Tuning an antibody against a PadR regulator

The target is the transcription regulator PadR N-terminal domain-containing protein from Formimonas warabiya.

Target sequence: MKQSKCACEGAYLDKFIRPSILLELYDQELNGLQLLKHVNQGTMSRYGKLDPTGFYRMLKNMEETGYISSHWKITQKEKPVKVYSITNKGTACLKTWEHTLGQYIKDIGELLAHIIEKTK

Starting antibody Fv, numbered sequentially along each chain: VH: QVQLQQSGAELAKPGASVNLSCKASGYTFTVNDDHWVKQRPGQGLEWIGYILLETGGTSYNQQFKDKATLTADKSSSTAYMQLSRLTYEDSSVYYCARKFFIPGKKSDFEQVWGTGTTVTVSS VL: DVLMTQIPLSLPVSLGDQASISCRSSQNNVFQIFSKVMEWYLQKPGQSPKLLIYKLSNRASGVPDRFSGSGSGTDFTLKISRVEAEDLGVYYCFQSFFGQKTFGSGTKLEIK

Folding the sequences together gives this model.
């Protein structure tokens, strides 16, 4: 069982949770529990998982800064649930992430090549 | 429903600059980006770059980064391209193409092309 | 960086023929991202380009089912099961690689 990771095992590579949230909300509205589940099952989850408290703090911040919005959805059988939707600002941010991640892949590739070169 | 209106033909001398525009009309409240494409007479298509109107963010084909400058006015849904230091090889038709991103539709977007602006560089 | 080479450059056909157009990326098959962003365009004489296929194999709205796209790695194909007069023009493949976008060299579909 993995207890914790050091930096060289990827402990600080979990900073891409925010684009993962936007991606999940691009096609659909989801409540917070569904979002947490989906993000924690994604490929970025190998670099760390958020507990619910940290995750909901991130959602609150993203809503306050305008990347997502929320509303209450009433079902016939249960109490209302809070669902999240992507905004136009969030959609633009997700498209900007495409460019940013493309450049980041090039930069990380150069770093990897340099490490290989130096550590024969 | 959405249509793109490109600015009219340009005649310019070598060394000059020209400004081209591409205005979207119709329903344009969605996030969209504008792509510019060059086509020399009898030749193929070359992608120049795009601008995301929501943010003003740009990405350029490396071959055009010192030739083309993209700007936009989100409120009028108009994209602009300035071509600088014109040479005879810049004589071409320049198309704009607009992609509209529609959240809630898997993998789908709408794309509209302008009819092109002819730029002629002549002494 | 990435070159997209189309074969053939010119494809003479008779109406009703099956047509096949190939597009090859100069990228070394390192990433399958090309298949996720591959598009095909048709430019008829005197017209702007028009999207036919997006995301490798999805037909754009209004595109007949006689058009199909496929491929993997560096090799991609557009097929037209029965060529009609309205299909004549120049076909371009188009792909995105790390934020750079590139058109193929073009294939002219024309009558024998």
């Amino acid at each position: 069982m993995k207890q914790s990771k050091c930096a060289c095992e990827g402990a600080y590579l979990d900073k891409f949770i925010r684009p993962s949230i936007l991606l999940e909300l691009y096609d659909q509205e989801l409540n917070g529990l569904q979002l947490l589940k989906h993000v924690n099952q994604g490929t970025m989850s190998r670099y760390g998982k958020l507990d619910p408290t940290g995750f909901y703090r991130m959602l609150k911040n993203m809503e306050e800064t305008g990347y997502i919005s929320s509303h209450w959805k009433i079902t016939q059988k249960e109490k209302p649930v809070k669902v999240y939707s992507i905004t136009n600002k969030g959609t633009a941010c997700l498209k900007t992430w495409e460019h940013t991640l493309g450049q980041y892949i090039k930069d990380i590739g150069e770093l990897l090549a340099h490490i290989i070169e130096k550590t024969k | 429903q959405v249509q793109l209106q490109q600015s009219g033909a340009e005649l310019a001398k070598p060394g000059a600059s020209v400004n081209l525009s591409c205005k979207a009309s119709g329903y344009t409240f969605t996030v969209n980006d504008d792509h510019w494409v060059k086509q020399r007479p009898g030749q193929g298509l070359e992608w120049i770059g795009y601008i995301l109107l929501e943010t003003g963010g740009t990405s350029y084909n490396q071959q055009f980064k010192d030739k083309a400058t993209l700007t936009a006015d989100k409120s009028s849904s108009t994209a602009y391209m300035q071509l600088s230091r014109l040479t005879y090889e810049d004589s071409s038709v320049y198309y704009c193409a607009r992609k509209f991103f529609i959240p809630g539709k898997k993998s789908d977007f709408e794309q509209v092309w302008g009819t092109g602006t002819t730029v002629t560089v002549s002494s | 960086d990435v070159l997209m080479t189309q074969i053939p450059l010119s494809l003479p056909v008779s109406l009703g023929d099956q047509a096949s157009i190939s597009c090859r990326s100069s990228q070394n098959n390192v990433f399958q991202i090309f298949s996720k962003v591959m598009e095909w365009y048709l430019q008829k004489p005197g017209q702007s380009p028009k999207l036919l296929i997006y995301k490798l194999s999805n037909r754009a709205s209004g595109v007949p089912d006689r058009f199909s796209g496929s491929g993997s790695g560096t090799d991609f194909t557009l097929k037209i099961s029965r060529v009609e007069a309205e299909d004549l023009g120049v076909y371009y493949c188009f792909q995105s690689f790390f934020g750079q976008k590139t058109f193929g060299s073009g294939t002219k579909l024309e009558i024998k």

All structures and binding effects here are predicted by computation, not measured in a laboratory.

Heavy-chain F101 rests against target K95, while light-chain F98 touches target I105 and hydrogen-bonds through its backbone to K106. Is heavy-chain F101->A / light-chain F98->Y an upgrade? No, it is a large predicted downgrade. No reliable bound structure emerges, so contacts cannot explain the loss.

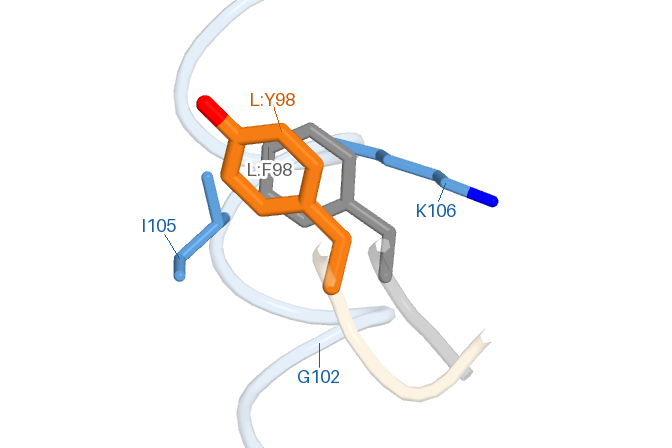
Light-chain F98->Y near target I105 and K106, with the old side chain gray, the new one orange and target residues blue. Dashes in these pictures mark polar contacts in a single prediction; a bond that most other predictions lack is treated as absent in the text.

Would heavy-chain L52->V, which shortens a side chain touching target A92, compromise the binder's hold? Yes, severely, according to the prediction. Again the binding pose is uncertain. One possibility is that valine lacks the reach needed at this helix.

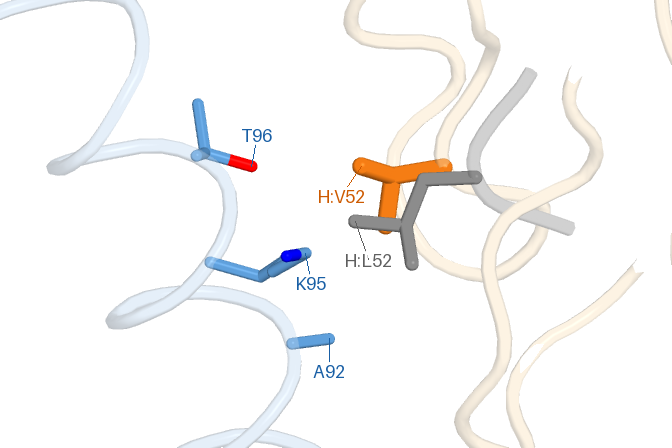
Heavy-chain L52->V beside target A92, K95 and T96.

Light-chain G99 has no consistent contact with the target. Should G99->N bind worse than the running best, still the starting design? No, it is predicted to bind better, and the swap is kept. Asparagine hydrogen-bonds to the backbone of target H99 and nestles against H99 and G102, while heavy-chain S59 gains its own bond to H99. A compact amide seems to suit the helix surface that the target's glycine leaves open.

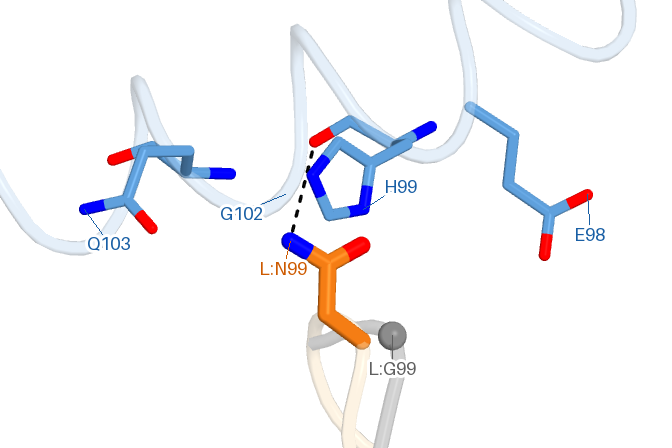
Light-chain G99->N beside target H99 and G102.

On the heavy chain, Y50 grazes target H99, L52 meets target A92 and K95, F101 also meets K95, and D108 has no steady partner. Is Y50->R / L52->V / F101->K / D108->N an upgrade? No, predicted binding falls sharply. The arginine gains a salt bridge to target E98 and a bond to the K95 backbone, but the pose shifts. The lysine lies against target Y26, and heavy-chain P103 and G104 lose their grip there, which probably outweighs the gains.

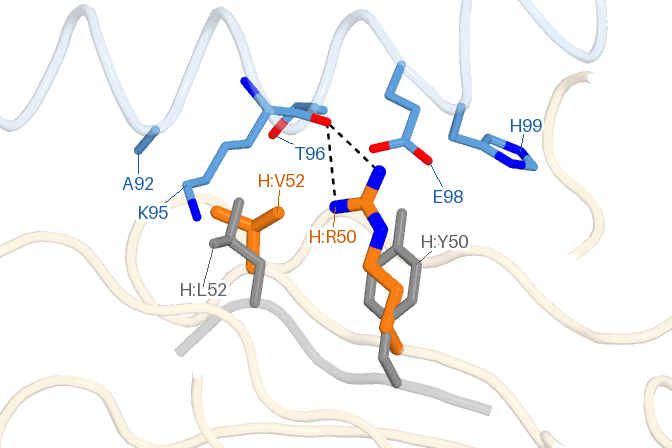
Heavy-chain Y50->R / L52->V near target A92, K95 and E98.

Heavy-chain G104 bonds backbone to backbone with target Y26, and light-chain L98's starting residue, phenylalanine, touches target I105. Would heavy-chain G104->F / light-chain F98->L loosen the hold? Unlikely; the modelled hold tightens, and this becomes the running best. Heavy-chain F104 keeps the backbone bond and also covers target Q28 and E29. The leucine fits against target I105 and K106, with a backbone bond to K106. Added packing is the likely benefit, though neither swap can be credited alone.

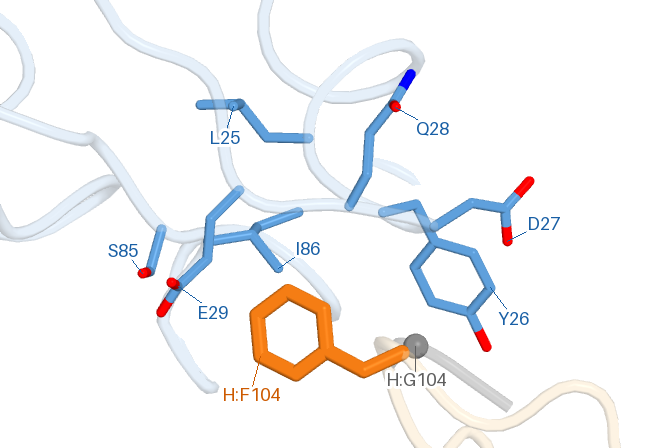
Heavy-chain G104->F beside target Y26, Q28 and E29.

Should heavy-chain F101->Y / F104->V with light-chain L98->I / N99->F bind worse, given that the old residues cover target K95, Q28 and E29, I105 and K106, and H99 and G102, respectively? Yes, it is computed to be far worse. Tyrosine adds a hydrogen bond to K95, but valine misses Q28 and E29, and the bonds to H99 and K106 disappear. Those losses plausibly swamp the gain.

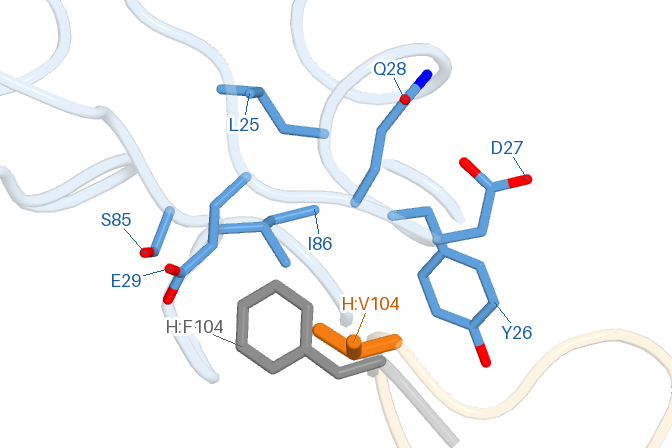
Heavy-chain F104->V near target Y26, Q28 and E29.

Light-chain K101 forms a salt bridge with target E98. Is K101->Y an upgrade? No, it is more of a predicted sidegrade, and lysine stays. Tyrosine hydrogen-bonds to target K95 and E98, apparently an even trade for the charge pair.

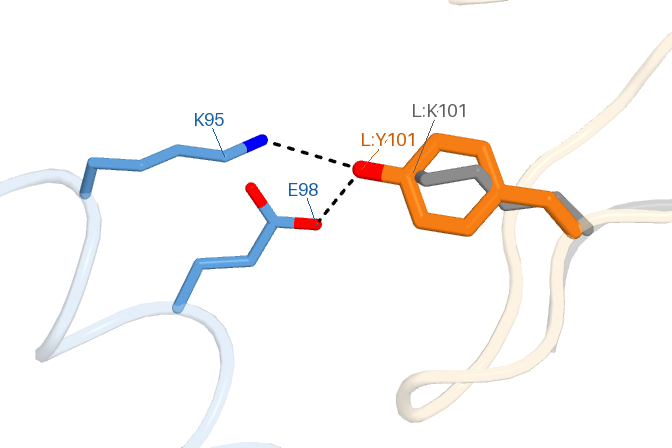
Light-chain K101->Y with target K95 and E98.

Heavy-chain V31 touches target N88, T91 and A92, heavy-chain F104 covers target Q28 and E29, and heavy-chain S59 and light-chain N99 both bond to target H99. Would heavy-chain V31->T / S59->Y / F104->L with light-chain N99->Y compromise the hold? Yes, a weaker hold is expected. The new leucine preserves the loop contacts, but neither new tyrosine bonds to H99, and light-chain L98 loses its I105 contact and K106 bond on the target. A fresh bond from heavy-chain Y50 to H99 seems insufficient compensation.

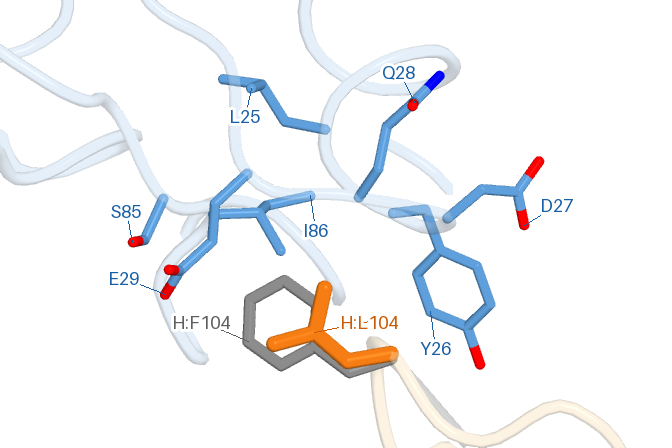
Heavy-chain F104->L alongside target Y26, Q28 and E29.

Heavy-chain F29 brushes target N88, heavy-chain T55 skims target A92 and T96, heavy-chain F101 leans on target K95, and light-chain K101 pairs with target E98. Should heavy-chain F29->T / T55->H / F101->D with light-chain K101->R bind worse than the running best? Yes, the prediction is worse. Yet aspartate gains a salt bridge to K95, threonine's backbone bonds to N88, and arginine keeps the E98 pairing. The contacts do not explain the decline.

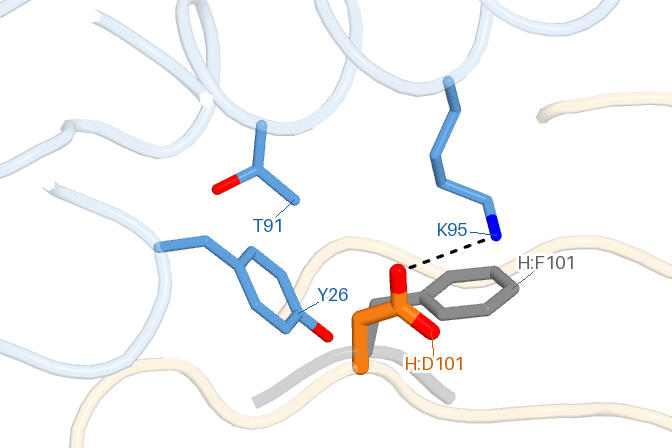
Heavy-chain F101->D among target Y26, T91 and K95.

Is heavy-chain E54->L / light-chain N99->Y an upgrade, replacing a glutamate against target A92 and the asparagine bonded to target H99? No, it is a steep predicted downgrade. Leucine still touches A92, but tyrosine lies against target G102 and K106 without bonding to H99, and heavy-chain S59 loses its H99 bond too. The ring may be too bulky for asparagine's niche.

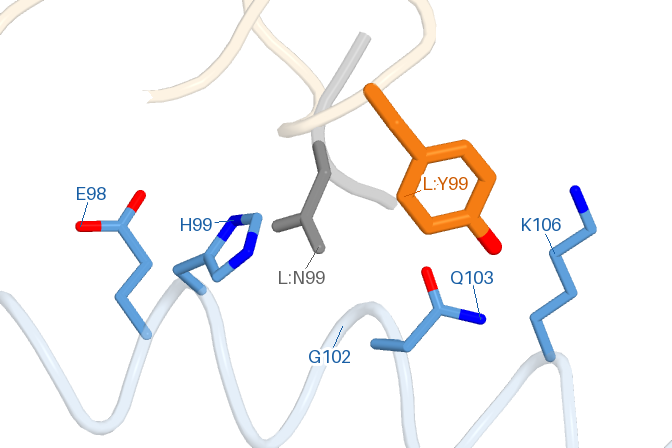
Light-chain N99->Y near target H99, G102 and K106.

Heavy-chain F29 and D33 only graze target N88 and K95, respectively, while heavy-chain S59 bonds to target H99 and heavy-chain F101 rests on K95. Would F29->D / D33->T / S59->T / F101->Y weaken the hold? Unlikely; it is predicted to tighten, and all four swaps carry forward. On the heavy chain, D29 bonds through its backbone to target N88, T33 settles against target K95, and T59 keeps the H99 bond. Heavy-chain Y101 retains its packing and adds a hydrogen bond to K95. A snugger setting for that lysine, which has both a greasy stem and a charged tip, may explain the joint gain.

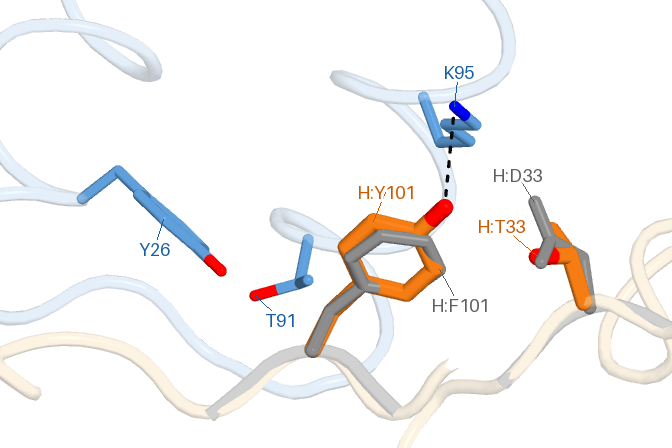
Heavy-chain D33->T / F101->Y around target K95, with Y26 and T91.

Heavy-chain F104 now lies across target Y26, Q28 and E29, and light-chain N99 still bonds to the target's H99 backbone. Should F104->A / N99->R bind worse? Yes, predicted binding is much weaker. Alanine keeps only the backbone bond to Y26, arginine bonds to target Q103 instead of H99, and light-chain L98 loses its bond to target K106. Both ends of the interface probably suffer.

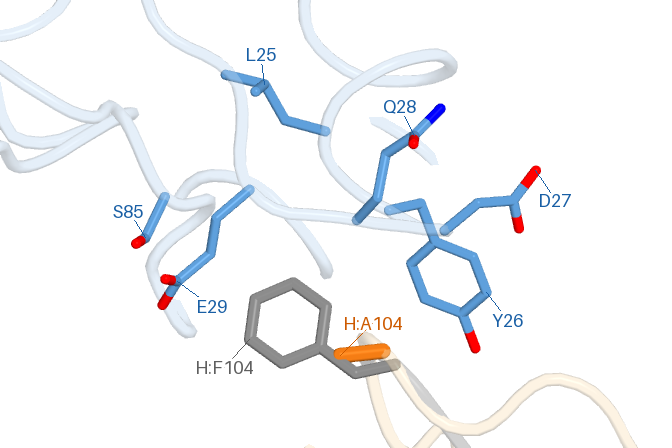
Heavy-chain F104->A next to target Y26, Q28 and E29.

Is heavy-chain Y101->T / light-chain L98->Q an upgrade, with the tyrosine currently holding target K95 and the leucine target I105 and K106? No, it is a major computed downgrade. Threonine touches target Y26 and T91 instead, and glutamine meets only G102. Heavy-chain T33 and Y50 also let go of K95, suggesting that the cluster around it comes apart.

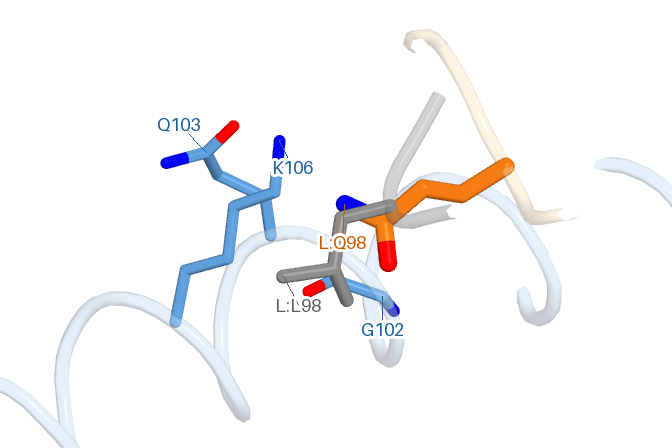
Light-chain L98->Q near target G102, Q103 and K106, with the old binder overlaid on the new pose.

Would heavy-chain D108->N, at a position with no lasting target contact, compromise the hold? Unlikely; the predicted hold stays about the same, and the running best is unchanged. Asparagine touches target Y26 and bonds to it through its backbone, so an extra contact need not bring a benefit.

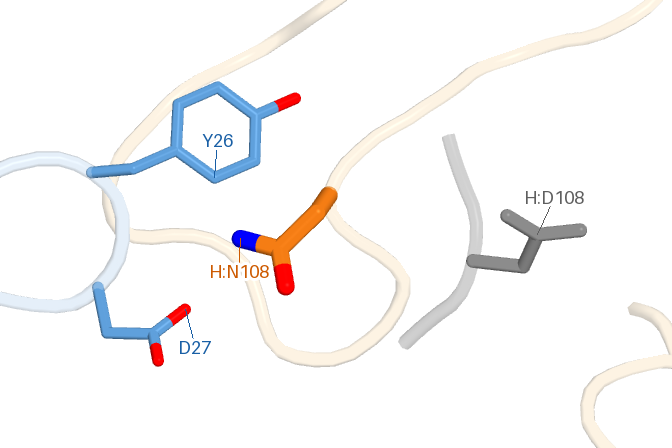
Heavy-chain D108->N near target Y26 and D27, with the old binder overlaid on the new pose.

Heavy-chain L52 spans target A92 and K95, and heavy-chain Y101 bonds to K95. Should L52->I / Y101->W bind worse than the running best? Yes, it is expected to. Both still touch K95, but isoleucine loses A92 and tryptophan makes no hydrogen bond. Exact shape and a well-placed hydroxyl may matter more than greasy bulk.

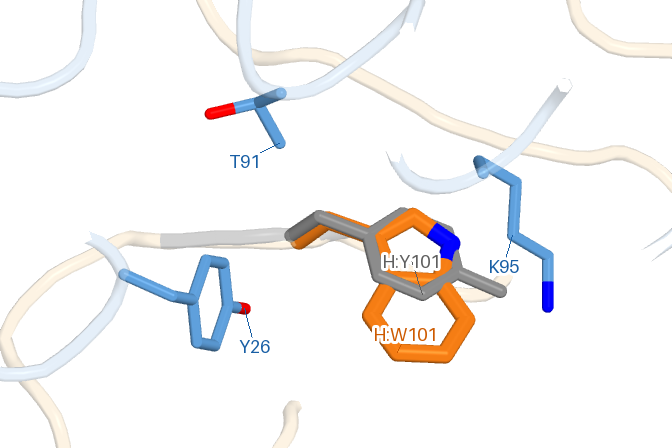
Heavy-chain Y101->W beside target Y26, T91 and K95.

Heavy-chain T58 skims target H99, heavy-chain P103 sits on target Y26 and I86, heavy-chain F104 covers target Y26, Q28 and E29, and light-chain L98 holds target I105 and K106. Is T58->N / P103->V / F104->Y / L98->D an upgrade? No, it is a large downgrade in predicted binding. Valine moves to target T91, tyrosine loses the Y26 backbone bond, and aspartate hardly reaches the target. Proline's rigidity may have kept the loop in place, and a charge is probably a poor partner for I105.

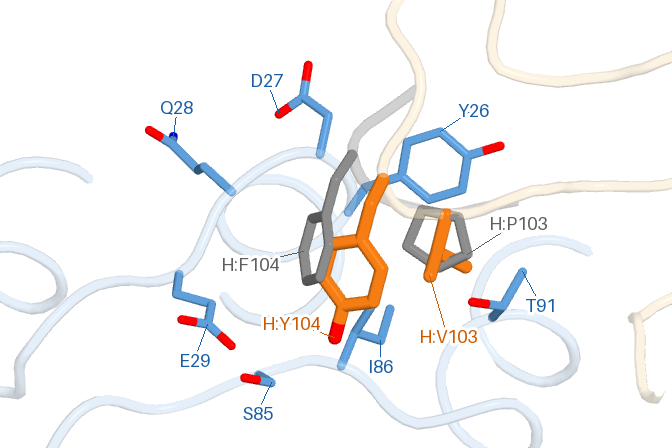
Heavy-chain P103->V / F104->Y near target Y26, E29, I86 and T91.

The best design overall combines heavy-chain F29->D / D33->T / S59->T / F101->Y / G104->F with light-chain F98->L / G99->N. It is predicted to bind far better than the start, with a confidently modelled interface.

Final sequence: VH: QVQLQQSGAELAKPGASVNLSCKASGYTDTVNTDHWVKQRPGQGLEWIGYILLETGGTTYNQQFKDKATLTADKSSSTAYMQLSRLTYEDSSVYYCARKFYIPFKKSDFEQVWGTGTTVTVSS VL: DVLMTQIPLSLPVSLGDQASISCRSSQNNVFQIFSKVMEWYLQKPGQSPKLLIYKLSNRASGVPDRFSGSGSGTDFTLKISRVEAEDLGVYYCFQSFLNQKTFGSGTKLEIK

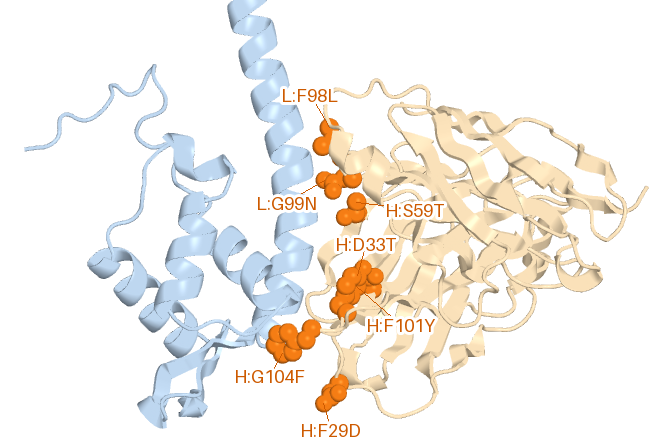
The final complex, with the target pale blue, the binder pale orange and side chains that differ from the start as orange spheres.

Along the target helix from N88 to K106, the predictions favor close packing with well-placed hydrogen bonds. Target K95 suits a surround of heavy-chain T33, Y50, L52 and Y101, with the leucine also reaching A92 and Y101 supplying a bond. Target H99 suits compact polar partners, light-chain N99 and heavy-chain S59 or T59, while target I105 and K106 suit the hydrophobic light-chain L98. Around target Y26, the favored pairing is a rigid heavy-chain P103 and a broad, nonpolar F104 that keeps its backbone bond.

The predictions argue against valine at heavy-chain 52. Less certainly, since these swaps come in groups, they also disfavor bulky residues at light-chain 99, polar ones at light-chain 98, small ones at heavy-chain 104, and losing the ring at heavy-chain 101, even in exchange for a salt bridge.